Q: One proline on the target, an N-acetyltransferase domain-containing protein, sits among aromatic side chains and a methionine from a 67-residue minibinder.

The target sequence is: MRFRAGHGGDVDALWALRTRCVRELCSSHYPPEAIAPWAASPPPAHYPELLAQGGCIVAEDASGRLLGYGVLDREGNEIDALFVDPDRGGQGIGQALMQRLLARADRARELVVSASLNAVPFYRRVGFVVEREERYPHPCGVALASVRMRRPW

The starting binder, our first working design, is: MRRLVAEFEFDGQRYRVIFDEDTGLYYVRSEGRSPFYFADPERLLDYLRKMESRGARLVENKLEELR

Computed backbone of the complex, before any changes:
């Protein structure tokens, strides 16, 4: 398993993995009327720039196949994304990605995330605590139930 | 230059929609949270309509004035 910095050229591959995760993993905790528009959303307009700012970590196998990725928005000290291939769960990929994002985070500020419901147990295991439950007004135009979490240092 | 073009309340939070003339992007932000972005004002307007149908309360919408 290899880790590398992501960049703007990765948008399509990373977004495809993100879309698979929404359909295959998030679907266990969200109704189809939320999943459909969420999965169909295009990449955010700022995604190439966000990926290029040094907060994106990509996990690959020995053949260069995408296993997962994580994105730290360094301006906001916020986990923007953490996605692992649905067929590769339970292999420590998510924890390894998180460790690398933590190394890039600003320890003088709180590290925060708005976690999808299915991901809350993972974020608790890596040190986040629940701040509040919320309904996130997602760019796809649906209100997604999510959990705002923060990670004390 | 950045200017406020819309504002809404949803689920007890206030969201400000700002146009950044330097980047040409619209961004939606709230207190303590990273913003998300739109490049196309028509997609942003559609987003606002969808959120309004889901209970968001538009406080300000200057995008209609720019059409």
């Amino acid at each position: 398993m290899r880790f590398r910095a992501g960049h703007g050229g990765d948008v399509d591959a990373l977004w495809a993995l993100r879309t698979r995760c929404v359909r295959e993993l998030c679907s266990s905790h969200y109704p189809p009327e939320a999943i459909a528009p969420w999965a169909a959303s295009p990449p955010p307009a700022h995604y190439p720039e966000l990926l290029a700012q040094g907060g994106c970590i990509v996990a690959e196998d020995a053949s260069g196949r995408l296993l997962g990725y994580g994105v730290l928005d360094r301006e906001g000290n916020e986990i923007d994304a953490l996605f692992v291939d649905p067929d590769r769960g339970g292999q420590g990929i998510g924890q390894a990605l998180m460790q690398r994002l933590l190394a890039r985070a600003d320890r003088a500020r709180e590290l925060v995330v708005s976690a999808s419901l299915n991901a809350v147990p993972f974020y608790r295991r890596v040190g986040f605590v629940v701040e509040r439950e919320e309904r996130y007004p997602h760019p796809c135009g649906v209100a997604l139930a999510s959990v705002r979490m923060r990670r004390p240092w | 230059m950045r200017r406020l073009v819309a504002e809404f309340e949803f689920d007890g939070q206030r969201y400000r929609v700002i146009f950044d003339e330097d980047t040409g992007l619209y961004y939606v932000r709230s207190e303590g949270r990273s913003p998300f972005y739109f490049a196309d004002p028509e997609r942003l307007l559609d987003y606002l309509r969808k959120m309004e149908s889901r209970g968001a309360r538009l406080v300000e919408n200057k995008l209609e004035e720019l059409r």

What do we know about how they fit?

A: That residue is target Pro137, at the end of a strand. Every structure here is a computer model, and every effect on binding is predicted from those models, not measured.

Q: Binder Tyr37, on the fourth strand, rests against target His46. What does Y37L do to binding?

A: It sharply weakens predicted binding, and no reliable complex emerges. Leucine may lack the reach or flat surface to lie against the histidine.

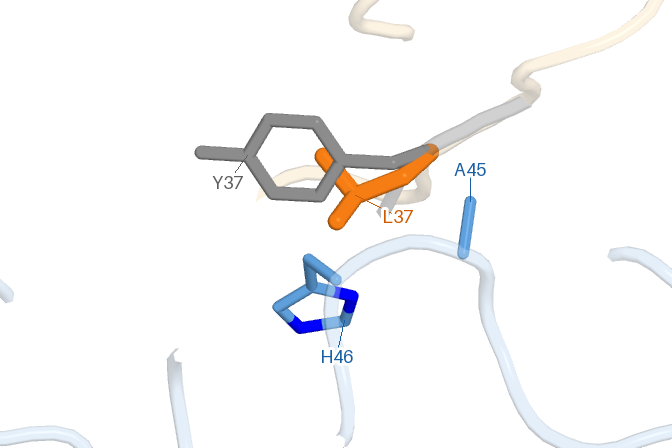
Y37L is overlaid on the earlier pose, with the old side chain gray, the new one orange, and target Ala45 and His46 blue. The close-ups each come from a single predicted structure, whose polar contacts are dashed; the text follows the consensus of the predictions, so the two can differ.

Q: Binder Phe10 touches target Arg135, Pro137 and Ala143, while binder Ser34 hydrogen-bonds to target Asp73 and Glu78. Is binding lost with F10S and S34V, plus Y37R?

A: Yes, predicted binding declines steeply, with no dependable pose. Losing a ring and a hydroxyl could both hurt, but their effects aren't separated.

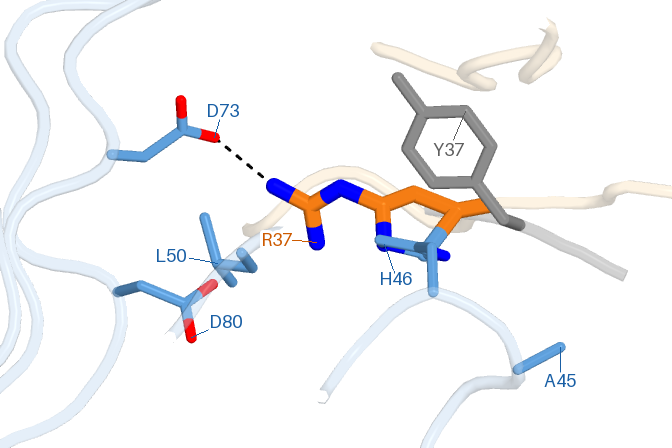
Y37R is shown with target His46, Asp73 and Asp80.

Q: Binder Asp11 bonds to the backbone of target Arg135, and binder Arg33 engages target Ser114 and Glu134. True or false: D11L, R33K and Y37W together strengthen binding.

A: False; predicted binding gets much weaker. The binder can't be placed reliably, so no new contacts identify the cause.

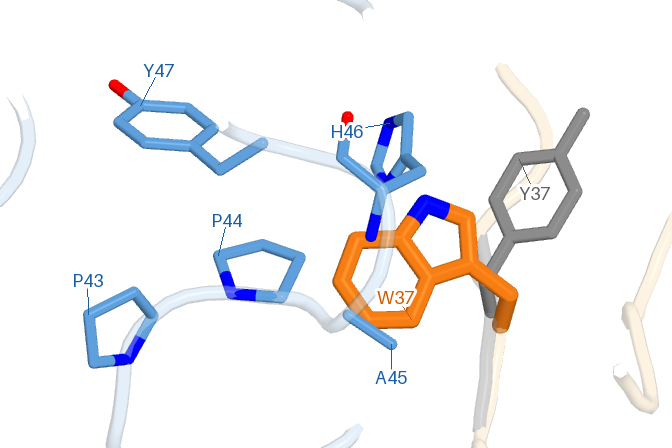
Y37W is overlaid on the earlier pose beside target Ala45, His46 and Tyr47.

Q: Binder Phe36 lies against target Tyr136 and Pro139. Can I order F36K, with nearby S34T and Y37T, without worrying about losing binding?

A: No, expect a large drop, with no convincing complex. Removing adjacent rings plausibly strips the fourth strand of packing surface.

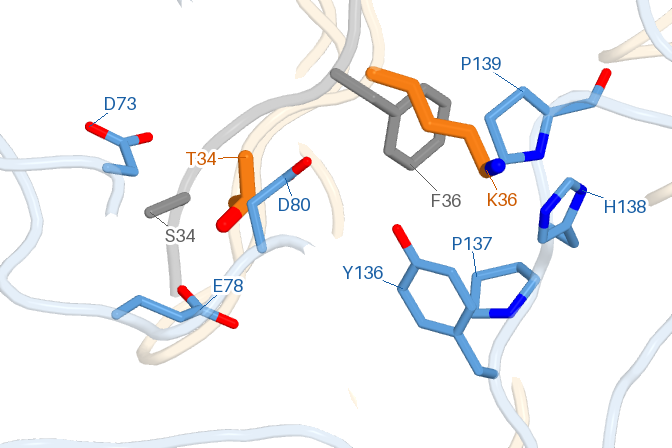
S34T and F36K are overlaid on the earlier pose near target Asp73, Glu78, Tyr136 and Pro139.

Q: F10Y adds a hydroxyl to the first-strand ring touching target Pro137. Does it improve binding, or is it a liability?

A: It's a predicted liability. The tyrosine keeps the packing and adds a hydrogen bond to target Arg135, so the contacts don't explain the loss.

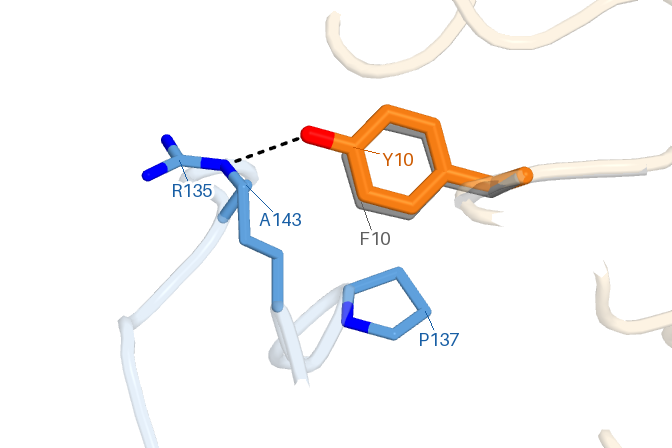
F10Y appears with target Arg135, Pro137 and Ala143.

Q: Binder Arg43, in the first helix, only grazes target Pro42. Is the R43F variant a stronger binder?

A: No, it's modelled as far weaker, with no settled placement. So faint an original contact doesn't account for that.

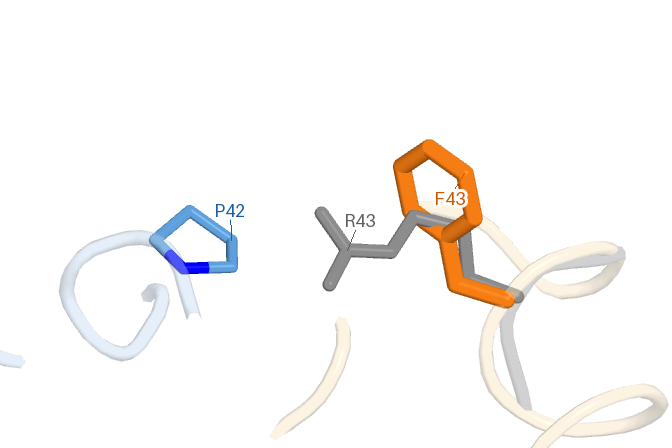
R43F is overlaid on the earlier pose near target Pro42.

Q: In that helix, binder Lys50 and Met51 touch target Gly141, and the methionine also meets target Pro137. What do K50Y and M51V, with F10Q, do to binding?

A: They greatly weaken predicted binding and leave the pose uncertain. A shorter valine and a polar glutamine may uncover the proline, though no mutation is isolated.

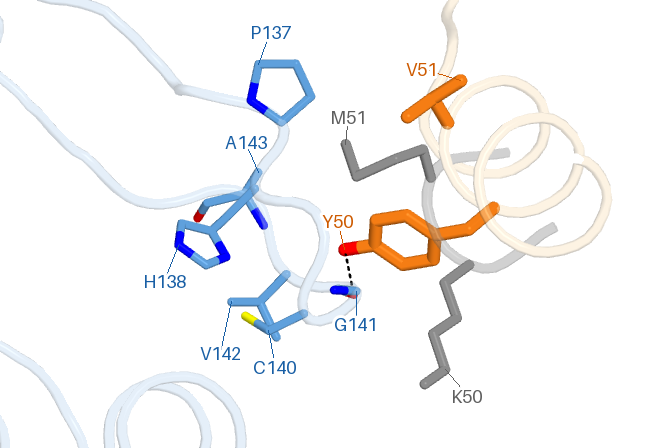
K50Y and M51V appear with target Pro137, Gly141 and Val142.

Q: Binder Leu25, on the third strand, just brushes target Ala45. Is binding lost with L25Y?

A: No, a gain is predicted, and this becomes the working design. Binder Tyr25 packs against target Ala45 and hydrogen-bonds to target Glu49. Its length and polar tip probably bridge a gap that leucine can't.

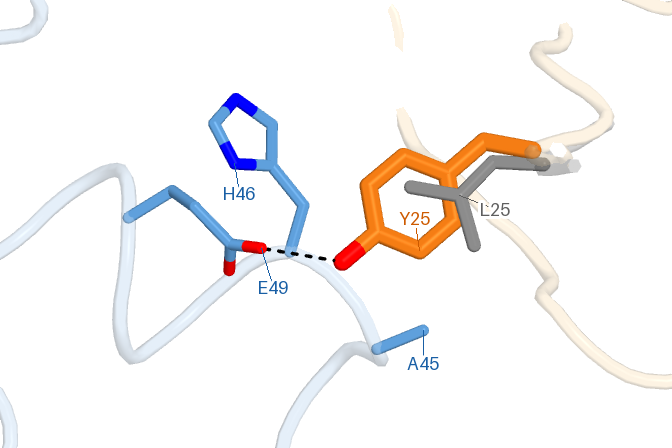
L25Y is shown with target Ala45, His46 and Glu49.

Q: Binder Arg54, in the helix, bonds to the backbone of target Gly141 and touches target Val142. True or false: R54Q, with F10R and Y25H, strengthens binding.

A: False; computed binding gets weaker. Binder Gln54 adds a bond to the backbone of target Ala143, but binder His25 no longer reaches target Glu49, and binder Arg10 trades packing for a like charge beside target Arg135. Those costs may outweigh the new bond.

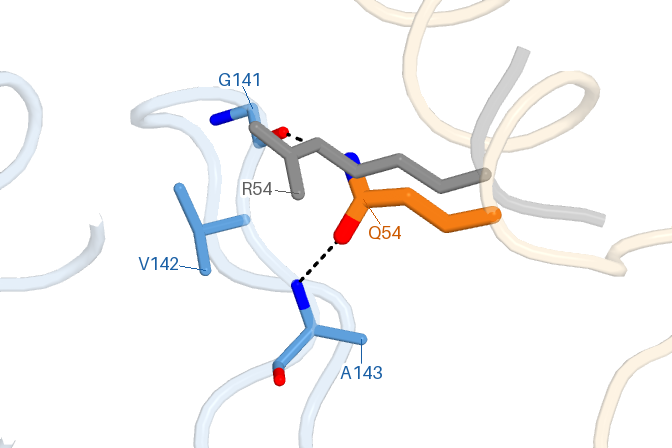
R54Q appears with target Gly141, Val142 and Ala143.

Q: Binder Glu21, in a loop, and Tyr27, on the third strand, make no lasting target contact. Can I order E21T and Y27I, plus R43E near target Pro42, without risking binding?

A: Yes, binding is predicted to improve, and all three join the working design. None holds a target contact, but binder Arg29 gains a salt bridge to target Glu75, and binder Ser34 settles against target Asp73. The benefit looks indirect and can't be assigned to one mutation.

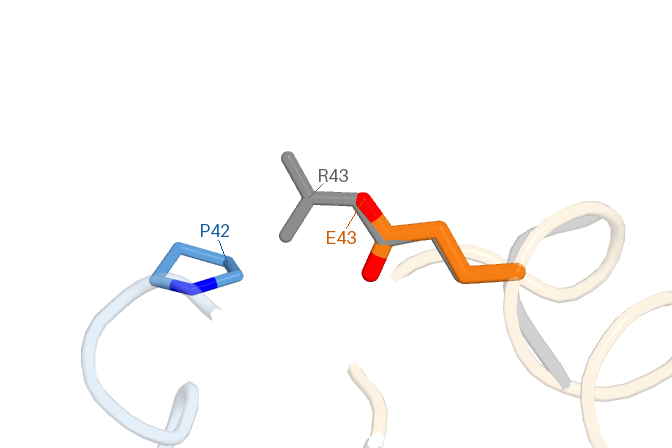
R43E is shown with target Pro42.

Q: Binder Gln13, on the second strand, skims target Arg132. Does Q13W, with R33K and R54H at those hydrogen-bonding arginines, improve binding, or is it a liability?

A: Neither; it's predicted to be neutral and isn't kept. Binder Trp13 leans on target Arg132, and binder His54 adds contacts with target Arg135 and Ala143. Binder Lys33 keeps the salt bridge to target Glu134 but loses target Ser114, so gains and losses may cancel.

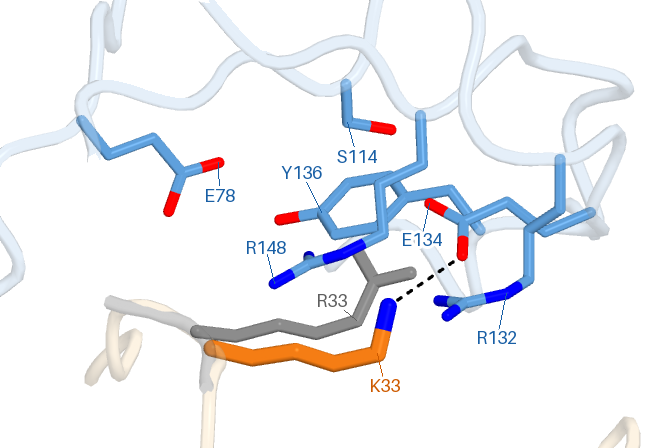
R33K appears with target Ser114, Glu134 and Arg148.

Q: Binder Val17, on the second strand, and Pro41, in the helix, have no regular target partner. Is the variant with V17M, P41L and R54Q a stronger binder?

A: Yes, it's predicted to be stronger and becomes the working design. Binder Gln54 again bonds to the backbone of target Gly141 and Ala143, which seems to suit its amide. The other two remain off the interface but could contribute through the fold.

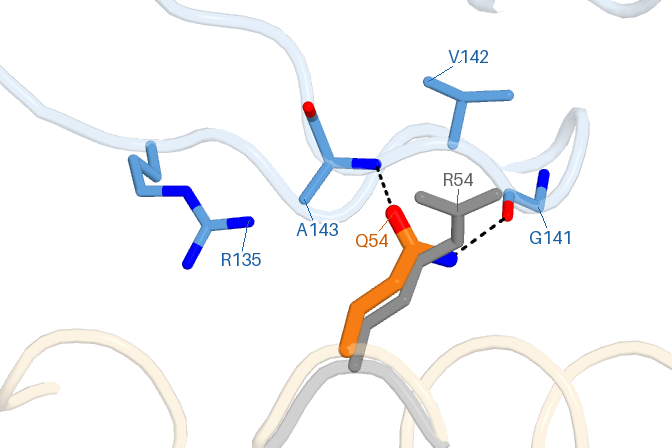
R54Q is shown with target Arg135, Gly141, Val142 and Ala143.

Q: Binder Asp11 still meets target Arg135, binder Ser34 the two acids, and binder Phe36 now only target Pro139. What do D11E, S34N and F36Y do to binding?

A: They weaken predicted binding severely. Binder Glu11 swaps a hydrogen bond for a salt bridge with target Arg135, and binder Tyr36 bonds to the backbone of target Pro137. However, binder Asn34 lacks serine's side-chain bonds to target Asp73 and Glu78, a plausible cause.

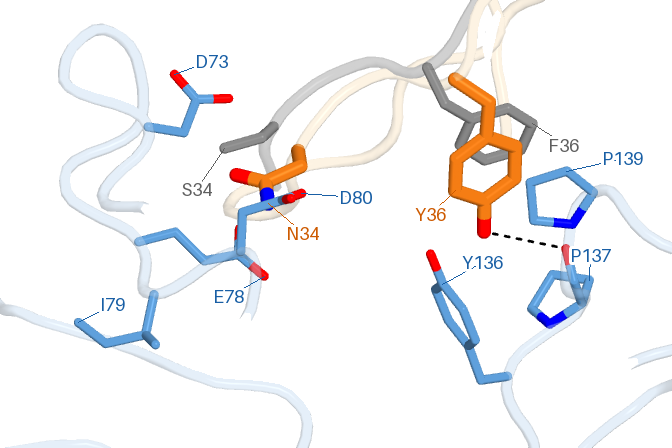
S34N and F36Y appear with target Asp73, Glu78, Pro137 and Pro139.

Q: Binder Phe38, on the fourth strand, also covers target Pro139. Is binding lost with F38R, F10L and S34D?

A: Yes, predicted binding falls a long way. Binder Asp34 faces target Asp73, Glu78 and Asp80, so repulsion is likely. Lost packing may add to it, as binder Leu10 misses target Ala143 and binder Arg38 only bonds to the backbone of target Pro139.

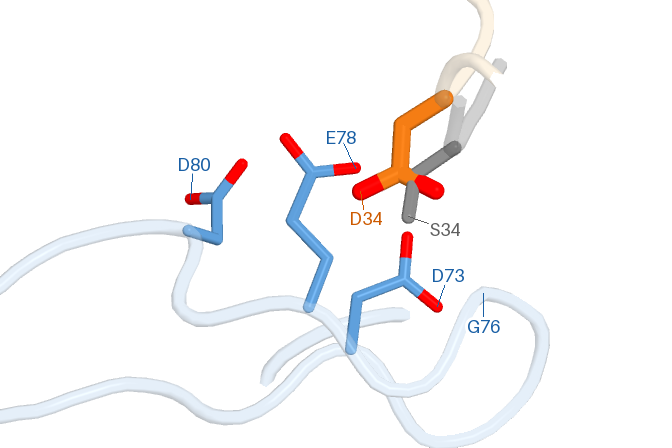
S34D is shown with target Asp73, Glu78 and Asp80.

Q: Binder Tyr25 now contacts target Ala45, His46 and Glu49, binder Arg29 pairs with target Glu75, and binder Arg49 has no steady partner. True or false: Y25R, R29K and R49E strengthen binding.

A: False; modelled binding gets weaker. Binder Arg25 forms a salt bridge with target Glu49 but leaves target His46, and binder Lys29 loses its partner. The missing ring may matter, though it isn't tested alone here.

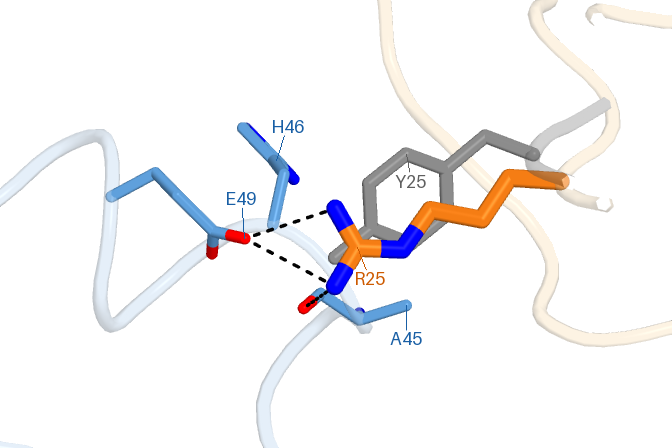
Y25R appears with target Ala45, His46 and Glu49.

Q: Can I order R29K alone, at that third-strand salt bridge, without worrying about binding?

A: Yes, binding is expected to hold steady, though the working design keeps arginine. The lysine hardly reaches target Glu75, suggesting that the bridge contributes little.

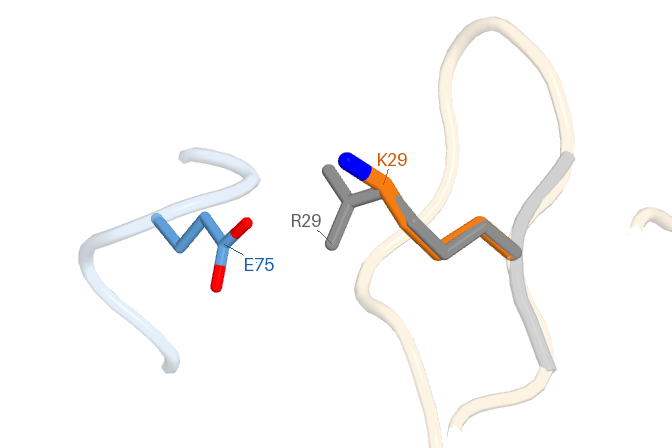
R29K is shown with target Glu75.

Q: Binder Pro35, in a loop, rests on target Glu75. Does P35Y, with Y25I and Q54N at those hydrogen-bonding positions, improve binding, or is it a liability?

A: It's predicted to be a serious liability. Binder Ile25 loses contact, binder Tyr35 scarcely meets target Glu75, and the shorter binder Asn54 drops the bond to target Ala143. Any of these could contribute.

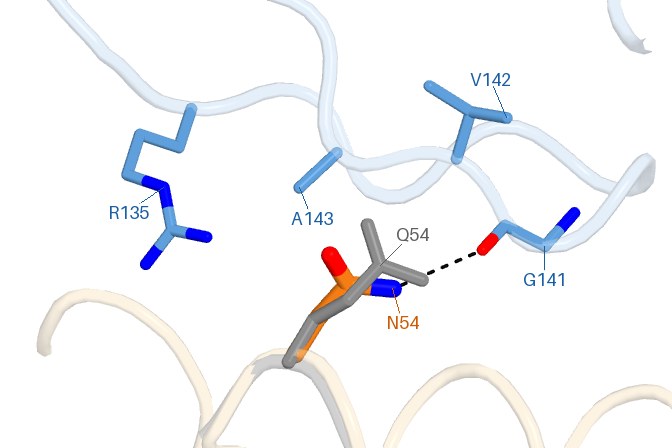
Q54N appears with target Gly141, Val142 and Ala143.

Q: Binder Tyr25 and Tyr37 both touch target His46, and binder Arg29 still meets target Glu75. Is the Y25W, R29E and Y37R variant a stronger binder?

A: No, it's predicted to bind about as well and isn't adopted. Binder Trp25 and Arg37 both keep contact with target His46, and the arginine takes over the bridge to target Glu75. Their long, flat side chains may stand in for the tyrosines.

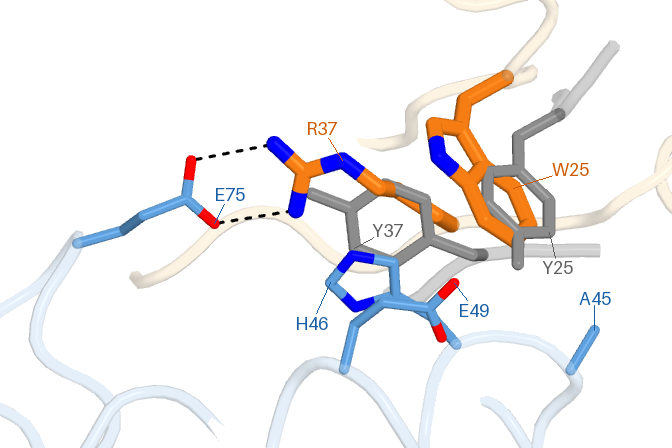
Y25W and Y37R are shown with target Ala45, His46, Glu49 and Glu75.

Q: F36W enlarges a binder ring lying on target Pro139. What does it do to binding?

A: Nothing notable; predicted binding holds steady, and phenylalanine stays. The tryptophan also reaches target Tyr136 and Pro137, but losses elsewhere, including binder Tyr25's bond to target Ala45, may offset that.

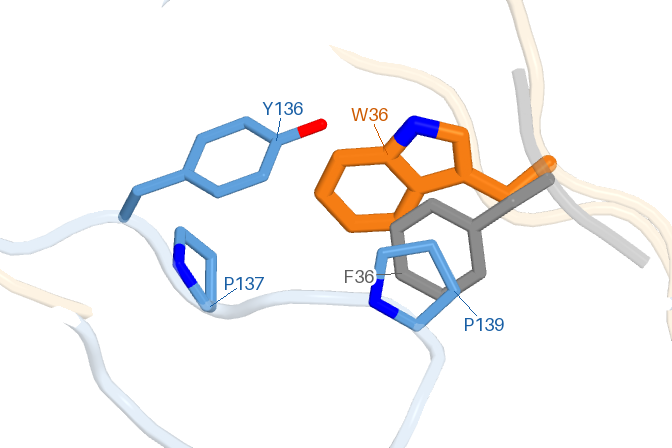
F36W appears with target Tyr136, Pro137 and Pro139.

Q: Which design comes out best overall?

A: The one carrying V17M, E21T, L25Y, Y27I, P41L, R43E and R54Q. It is predicted to bind far better than the start, with a confidently modelled interface.

Its sequence is: MRRLVAEFEFDGQRYRMIFDTDTGYYIVRSEGRSPFYFADLEELLDYLRKMESQGARLVENKLEELR

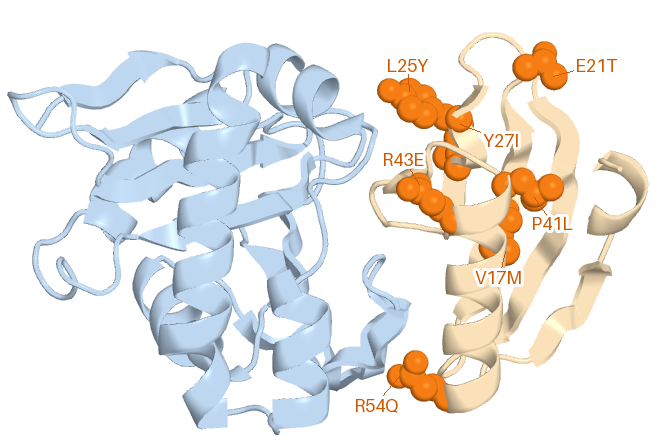
The final complex has the target pale blue, the binder pale orange, and side chains that differ from the start as orange spheres.

Q: What does this target want from a binder?

A: The predictions favor nonpolar cover for target Pro137 and Pro139, supplied by binder Phe10, Tyr15, Phe36, Phe38, Tyr47 and Met51. Phenylalanine beats tyrosine at binder position 10, while position 36 accepts tryptophan. Near target His46 they favor long, flat side chains. Binder Tyr25 is the one gain traced to a single mutation, and binder position 37 suits tyrosine, with arginine tolerated in one combination.

On less direct evidence from combined mutations, they favor a small hydroxyl, binder Ser34, against target Asp73 and Glu78, and an amide, binder Gln54, long enough to reach the backbone of target Gly141 and Ala143. They argue against leucine at binder position 37, phenylalanine at 43, and probably an acid at 34 or a positive charge at 10, where each meets a like charge on the target.